Student: The target is bacterial Stage V sporulation protein S, with this sequence: MEILKVSSKSNPNKVAGAIAGVISKNEQVELQAIGAGAVNQAVKAVAIASRFLREQGTKVYMVPGFVEIQIGEEMRTGITIKIVSEKDEIK

The starting minibinder is: QRTFAEALELFLATDDPKVGLQYLREMLQASRDSGDDSREARRLRRVLRRLIRLLAAMIAPDEAAAQ

Computed backbone of the complex, before any changes:
Amino acid sequence: MEILKVSSKSNPNKVAGAIAGVISKNEQVELQAIGAGAVNQAVKAVAIASRFLREQGTKVYMVPGFVEIQIGEEMRTGITIKIVSEKDEIK
Amino acid sequence: QRTFAEALELFLATDDPKVGLQYLREMLQASRDSGDDSREARRLRRVLRRLIRLLAAMIAPDEAAAQ
């Protein structure tokens, strides 16, 4: 499992390339993003990667989730996006 | 009025999460309007609905921070 931390300054094309690389090696990837800007970049990266992988015959799905992370005394809400490859599309 | 492909390209081009959220909504609507009832299209719409909810929640004022 590869973990990719995404920030509001992340380049979605570069993150998408990393996603595609991990999936192409038959590994799993999880994106982590805290804050609306980071979440926006993460979603863009997954959209780019998903389109690219589908063109190559690889179906992937997003499994989004919420995560709460304590930073100092504050709780920050973020998201995780797990990319799931459907290598043998049954059901 | 935007097609799915046009809304996607605009979504990828914006750095503003509020504007991005609007384009995600347009993508979902375009998928609904296409009439595509395949399993893949229904899954795409389900993912889009979840992404819209998640991004909207991140944009809304944080109730924890307001307390």
């Amino acid at each position: 499992m590869e973990i990719l931390k995404v920030s509001s300054k992340s380049n979605p094309n570069k993150v998408a390339g990393a996603i595609a690389g991990v999936i192409s090696k038959n590994e799993q990837v999880e994106l982590q993003a805290i804050g609306a800007g980071a979440v926006n970049q993460a979603v863009k990266a997954v959209a780019i990667a998903s389109r690219f992988l589908r063109e190559q015959g690889t179906k992937v799905y997003m499994v989004p989730g919420f995560v709460e992370i304590q930073i100092g005394e504050e709780m920050r809400t973020g998201i995780t996006i797990k990319i799931v490859s459907e290598k043998d599309e049954i059901k | 009025q935007r097609t799915f492909a046009e809304a996607l390209e605009l979504f990828l081009a914006t750095d503003d999460p509020k504007v991005g959220l609007q384009y995600l909504r347009e993508m979902l609507q375009a998928s609904r309007d296409s009439g595509d009832d395949s399993r893949e299209a229904r899954r795409l719409r389900r993912v889009l609905r979840r992404l819209i909810r998640l991004l909207a929640a991140m944009i809304a004022p944080d109730e924890a921070a307001a307390q």

Tutor: Every structure and binding outcome here is a computer prediction, not a measurement.

Student: The first round swaps P17→F, at the start of the binder's second helix. How does it fare?

Tutor: The starting design has no reliable position on the target, so P17 has no known partners. The swap is predicted to be damaging, and the binder's position stays uncertain. Proline often suits the start of a helix, which may be a role phenylalanine cannot fill.

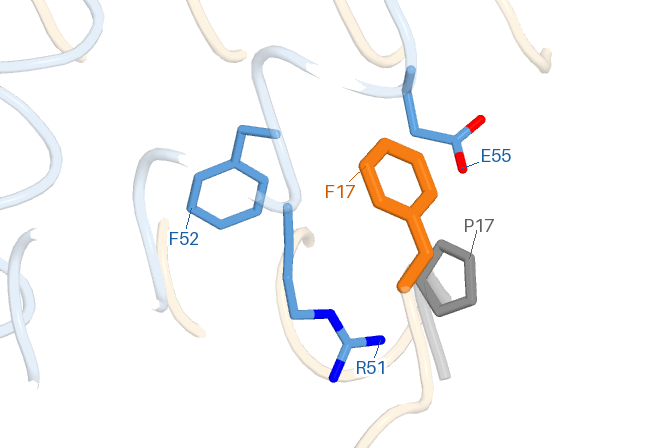
P17→F near target R51, F52 and E55, with the old binder overlaid on the new pose, the old side chain gray, the new one orange and target residues blue. Here and below, any dashes link polar atoms that lie close in one sampled model; only those that persist from model to model count as bonds in the text.

Student: What about D15→H, in the loop just before that helix?

Tutor: Each swap is made on the best design so far, the parent, which is still the starting sequence. D15's contacts there are unresolved. Histidine is expected to hurt. It removes a negative charge, but without a dependable pose no contact explains the loss.

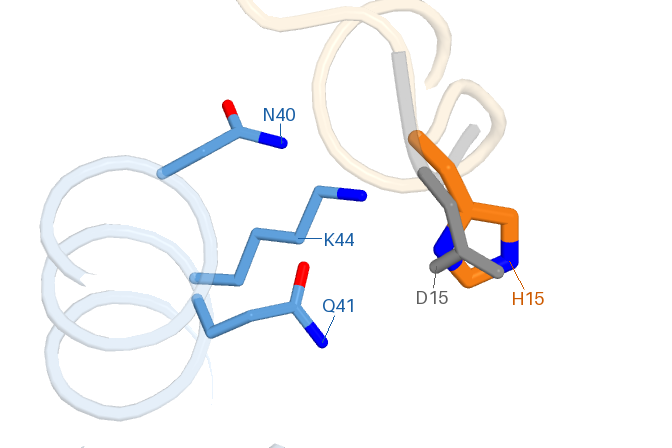
D15→H, shown with target N40, Q41 and K44.

Student: And M58→Y, in the third helix?

Tutor: What M58 touches is unclear, and the swap is predicted to be damaging. The binder remains unplaced. A rigid aromatic ring may be harder to accommodate than flexible methionine.

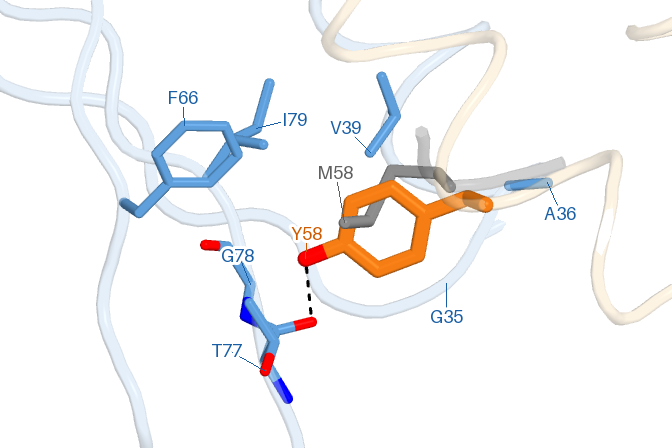
M58→Y among target residues including A36, V39, F66 and T77.

Student: R50→A shortens a side chain on that same helix. What happens?

Tutor: R50 has no assignable partner in this parent. Alanine is expected to hurt, and no clear pose emerges. It gives up both length and charge, so this round cannot separate the two.

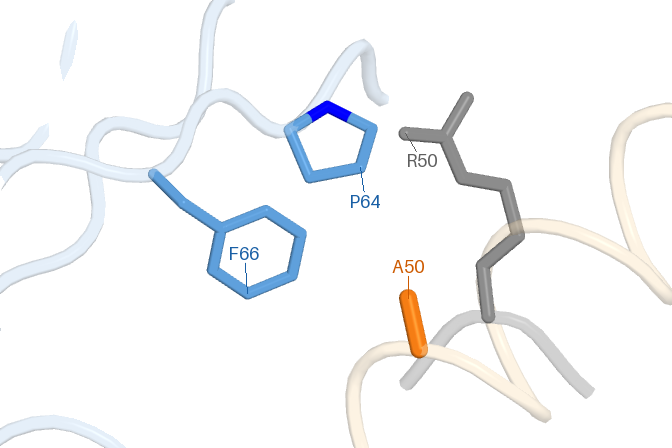
R50→A beside target P64 and F66.

Student: How about reversing a loop charge with D16→K?

Tutor: D16's partners are unknown too. The reversal is predicted to be damaging, with the docking still uncertain. Aspartate just before a helix often caps it, a job lysine does poorly, so the cost might lie within the binder.

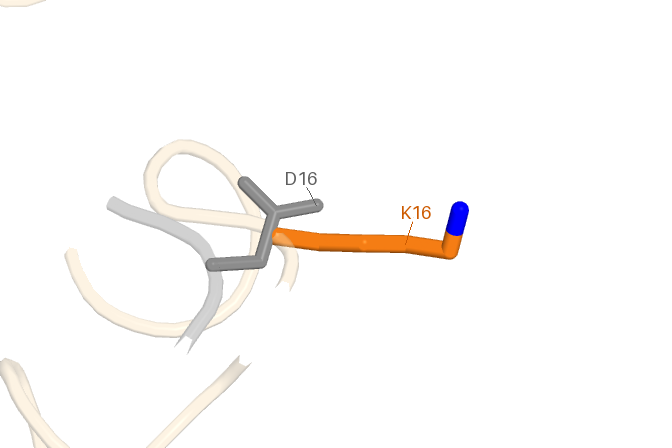
D16→K, with the old binder overlaid on the new pose and no target residue near enough to draw.

Student: What does T3→S do, in the binder's opening loop?

Tutor: T3 cannot be placed against the target. Serine is predicted to be tolerated, with no gain, so the parent stays. It makes no consistent target contact, and the lost methyl group probably matters little.

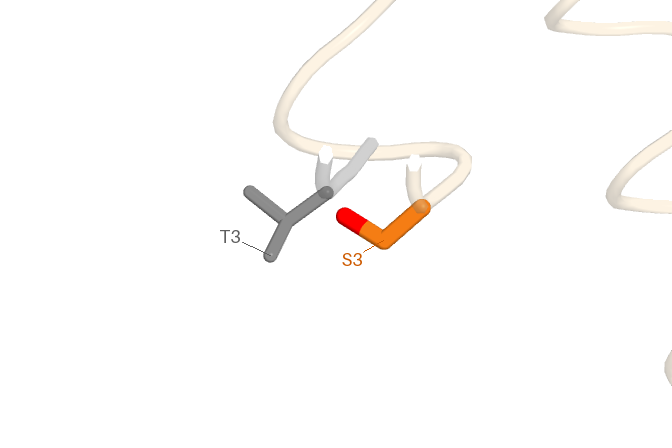
T3→S, with no target residue close enough to show.

Student: Suppose binder position 50 gets R50→K instead?

Tutor: Again the arginine's contacts are undefined. This swap is expected to make little difference and is not kept. The pose remains doubtful, but lysine may preserve something alanine lacks, such as a long side chain.

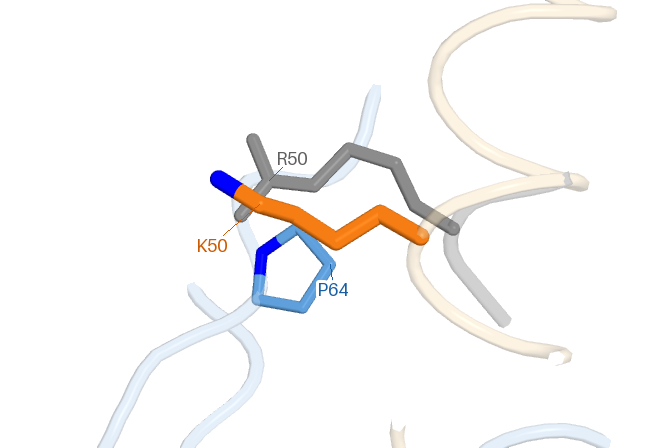
R50→K next to target P64.

Student: What about F11→D, in the first helix?

Tutor: No partner can be trusted for F11, and aspartate is predicted to be damaging. The variant has no settled pose either. Replacing a large hydrophobic ring with a small charged group could cost packing, within the binder or against the target.

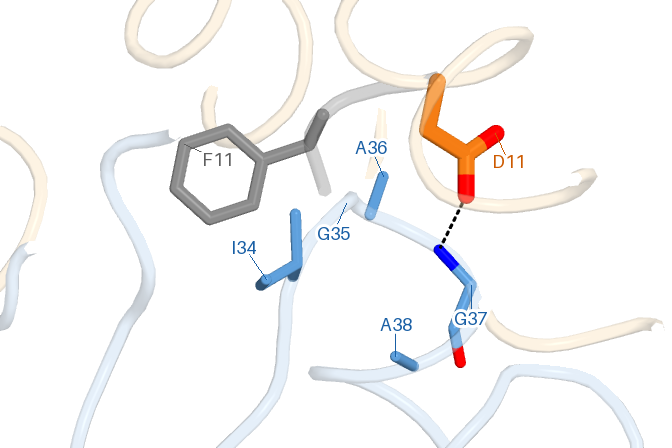
F11→D near target I34 through A38, with the old binder overlaid on the new pose.

Student: And L55→K, in the third helix?

Tutor: L55's contacts are uncertain in this parent. Lysine is expected to hurt, and the binder still finds no clear seat. Perhaps a long, positively charged side chain suits this spot poorly.

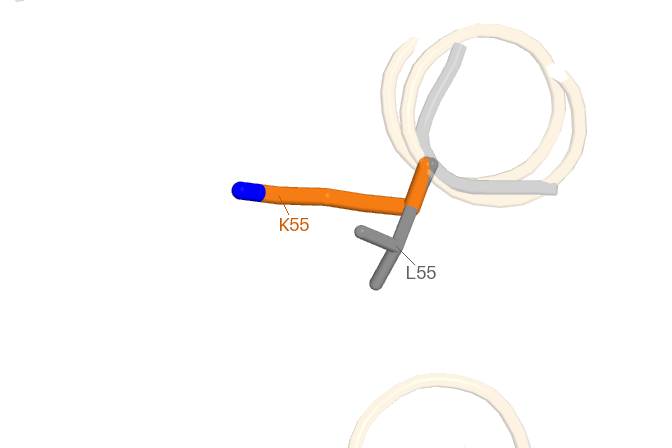
L55→K, with the old binder superimposed on the new pose and no target residue in drawing range.

Student: Back in the loop, how does D16→L fare?

Tutor: D16 still has no defined partner, and leucine is predicted to be damaging. There is no reliable pose to interpret, though losses with both lysine and leucine fit the idea that aspartate supports the local fold.

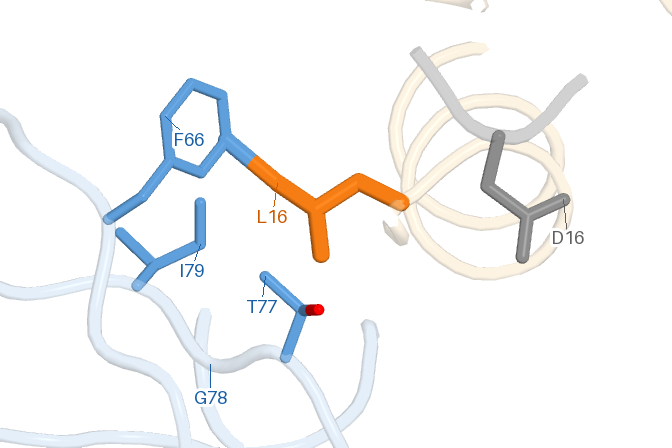
D16→L near target F66, T77, G78 and I79, with the old binder overlaid on the new pose.

Student: E40→K reverses a charge early in the third helix. What follows?

Tutor: E40's target contacts cannot be read from this parent. The swap is expected to hurt and leaves the placement unresolved. One possibility is that lysine sits badly near the binder's own R39 and R43.

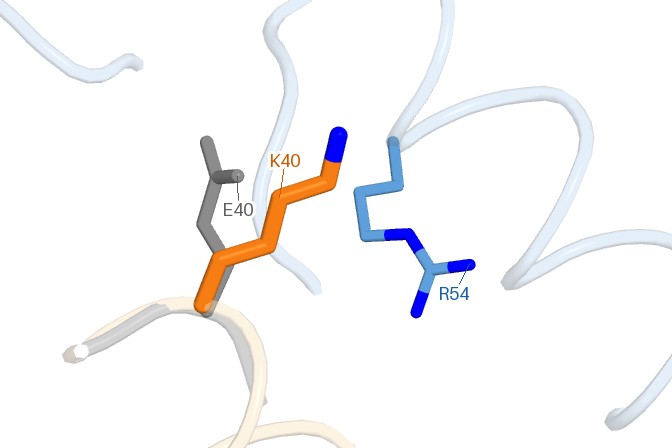
E40→K near target R54, with the old binder laid over the new pose.

Student: What about V47→A, further along that helix?

Tutor: V47 likewise has no established partners. Alanine is predicted to be strongly advantageous, and this design becomes the parent. The binder now takes a well-defined position, with its A47 resting against target M62 and P64. The smaller side chain probably lets the helix approach this patch more closely. Alanine also favors helices more than branched valine does, which may contribute.

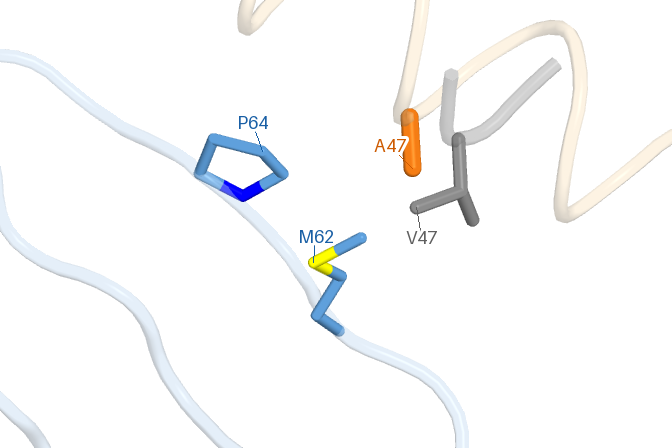
V47→A with target M62 and P64.

Student: On that new parent, what does R50→E do?

Tutor: Binder R50 now lies against target P64 and hydrogen-bonds to its backbone. Glutamate is predicted to be tolerated, but brings no gain and is not kept. E50 still touches P64, while the hydrogen bond disappears, as does binder A47's contact with P64. Together with the alanine and lysine results, this suggests that side-chain length matters more here than charge.

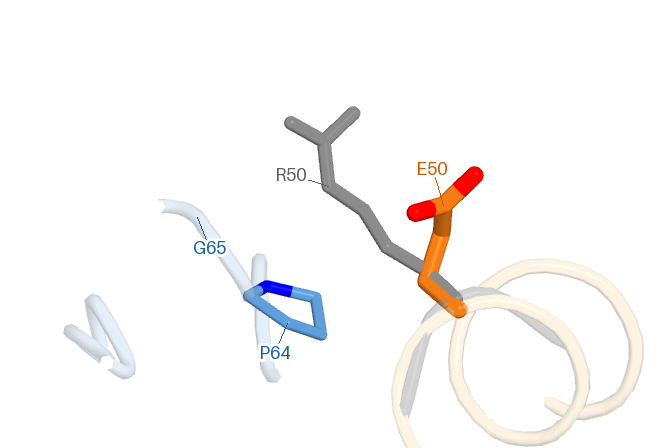
R50→E alongside target P64 and G65.

Student: And L12→Q, in the first helix?

Tutor: Binder L12 nestles against target K44 and I48. The swap is expected to hurt badly, and the binder loses its defined pose. Leucine likely supplies a hydrophobic anchor on I48 and the carbon chain of K44, which polar glutamine cannot replace despite its similar size.

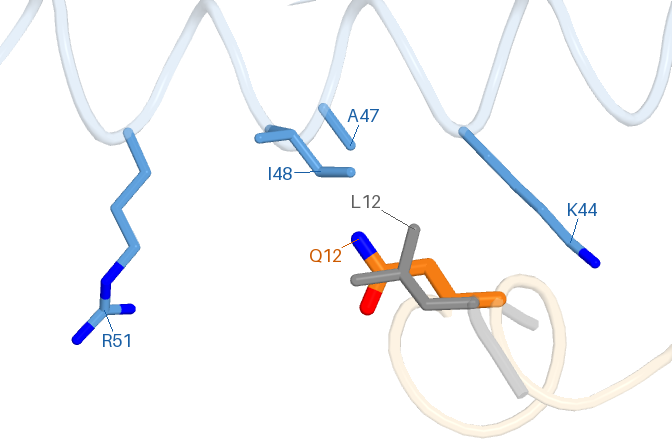
L12→Q with target K44, A47, I48 and R51.

Student: What about the same exchange in the third helix, L55→Q?

Tutor: Binder L55 touches target A36 and V39. Here glutamine is expected to help, and it joins V47→A in the parent. Q55 keeps both contacts and adds a hydrogen bond to the backbone of A36. Elsewhere, binder D15 gains a hydrogen bond to target Q41. A neutral amide seems able to pack and bond here at once. Lysine may lack that fit, though it belongs to a round with a different parent.

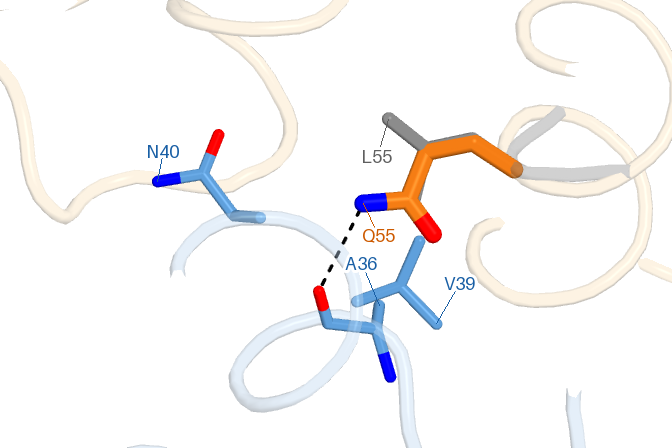
L55→Q with target A36, V39 and N40.

Student: How does Q22→R fare, in the second helix?

Tutor: Q22 makes no lasting contact with the target. Arginine is predicted to be neutral, so the parent stands. R22 finds no steady partner either, which probably explains the indifference.

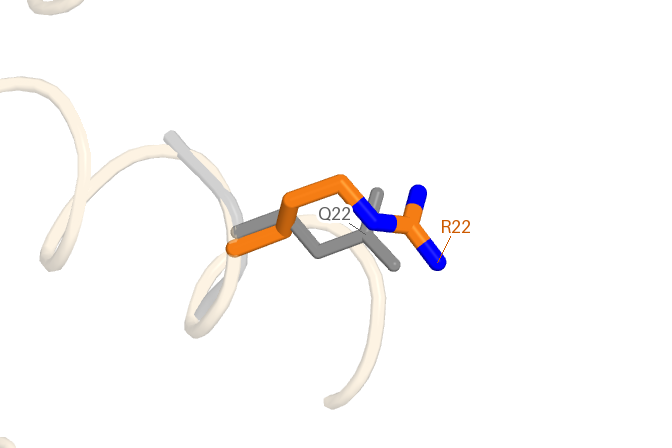
Q22→R, with no target residue near enough to appear.

Student: And R39→D, at the start of the third helix?

Tutor: Binder R39 only grazes target E86. The swap is predicted to be tolerated, without earning a place in the parent. D39 has no stable target contact, while binder I59 picks up one with target A36. These changes may be minor, or may offset each other.

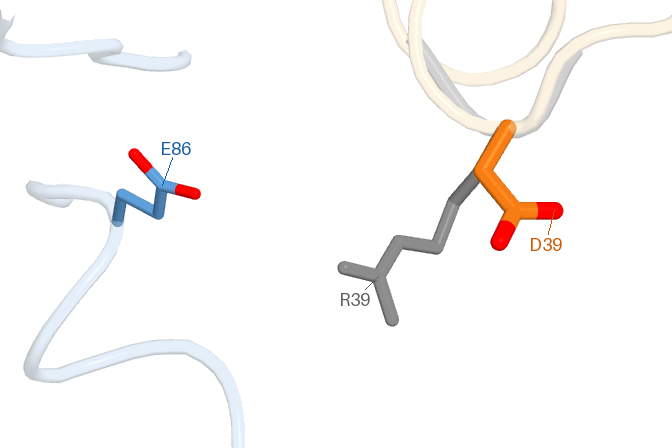
R39→D shown with target E86.

Student: What does R32→E do, in the second helix?

Tutor: R32 has no regular partner on the target. Glutamate is expected neither to help nor to hurt, and is left out. It too stays clear of the interface, where its charge would presumably matter more.

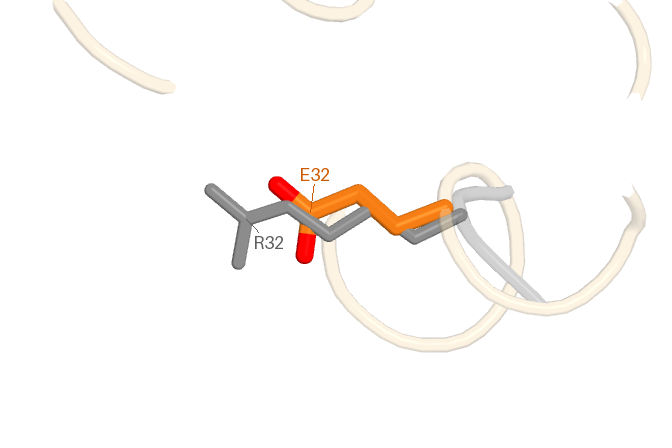
R32→E, with no target residue within drawing distance.

Student: What happens to R50→E now that the parent carries Q55?

Tutor: In this parent, R50 leans on target P64 without the backbone hydrogen bond. Glutamate is again predicted to be tolerated, and the parent is unchanged. E50 keeps the P64 contact, consistent with packing through the side chain's carbon stem.

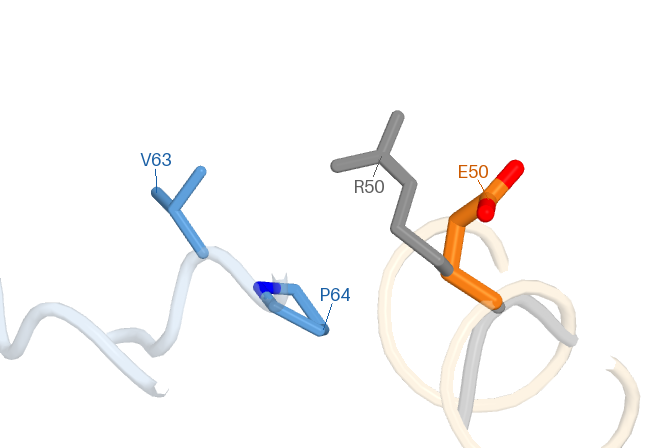
R50→E beside target V63 and P64.

Student: Which design comes out best overall?

Tutor: The one carrying V47→A and L55→Q, which is predicted to bind far better than the start: QRTFAEALELFLATDDPKVGLQYLREMLQASRDSGDDSREARRLRRALRRLIRLQAAMIAPDEAAAQ

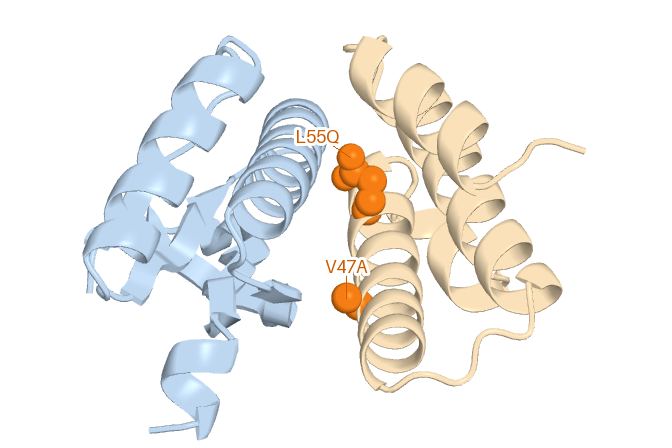
The whole final complex, with the target pale blue, the binder pale orange and the side chains changed by V47→A and L55→Q as orange spheres.

Student: So what does this target want from a binder?

Tutor: The predictions favor a largely hydrophobic face built from the first and third helices. On the third, a small residue at binder position 47 fits target M62 and P64, and a long side chain of either charge at 50 reaches P64. Binder L51 covers target V43, M62 and P64, binder L54 meets target F66 and I79, and binder M58 lies against target G35, A36, V39 and T77. Glutamine at 55 adds a backbone hydrogen bond while keeping its packing. On the first helix, hydrophobic F11 and L12 together cover target V43, K44 and I48, and nearby binder P17 rests on target A36 and G37.

Polar contacts surround this face. The backbone of binder T14 bonds to target N40 and K44, and binder D15 engages target Q41 and K44. Binder E9, E40 and R43 form salt bridges with target R51, R54 and E86, respectively. No swap probes binder E9, T14, R43, L51 or L54, so their roles rest on the modelled structure alone.

Above all, the predictions favor keeping leucine over polar glutamine at 12, and alanine over bulkier valine at 47. More tentatively, since the evidence comes from an unplaced parent, they argue against removing the acids at 15, 16 and 40, putting aromatic rings at 17 or 58, placing aspartate at 11 or lysine at 55, and trimming 50 to alanine. Positions 3, 22, 32 and 39 appear to leave room for variation.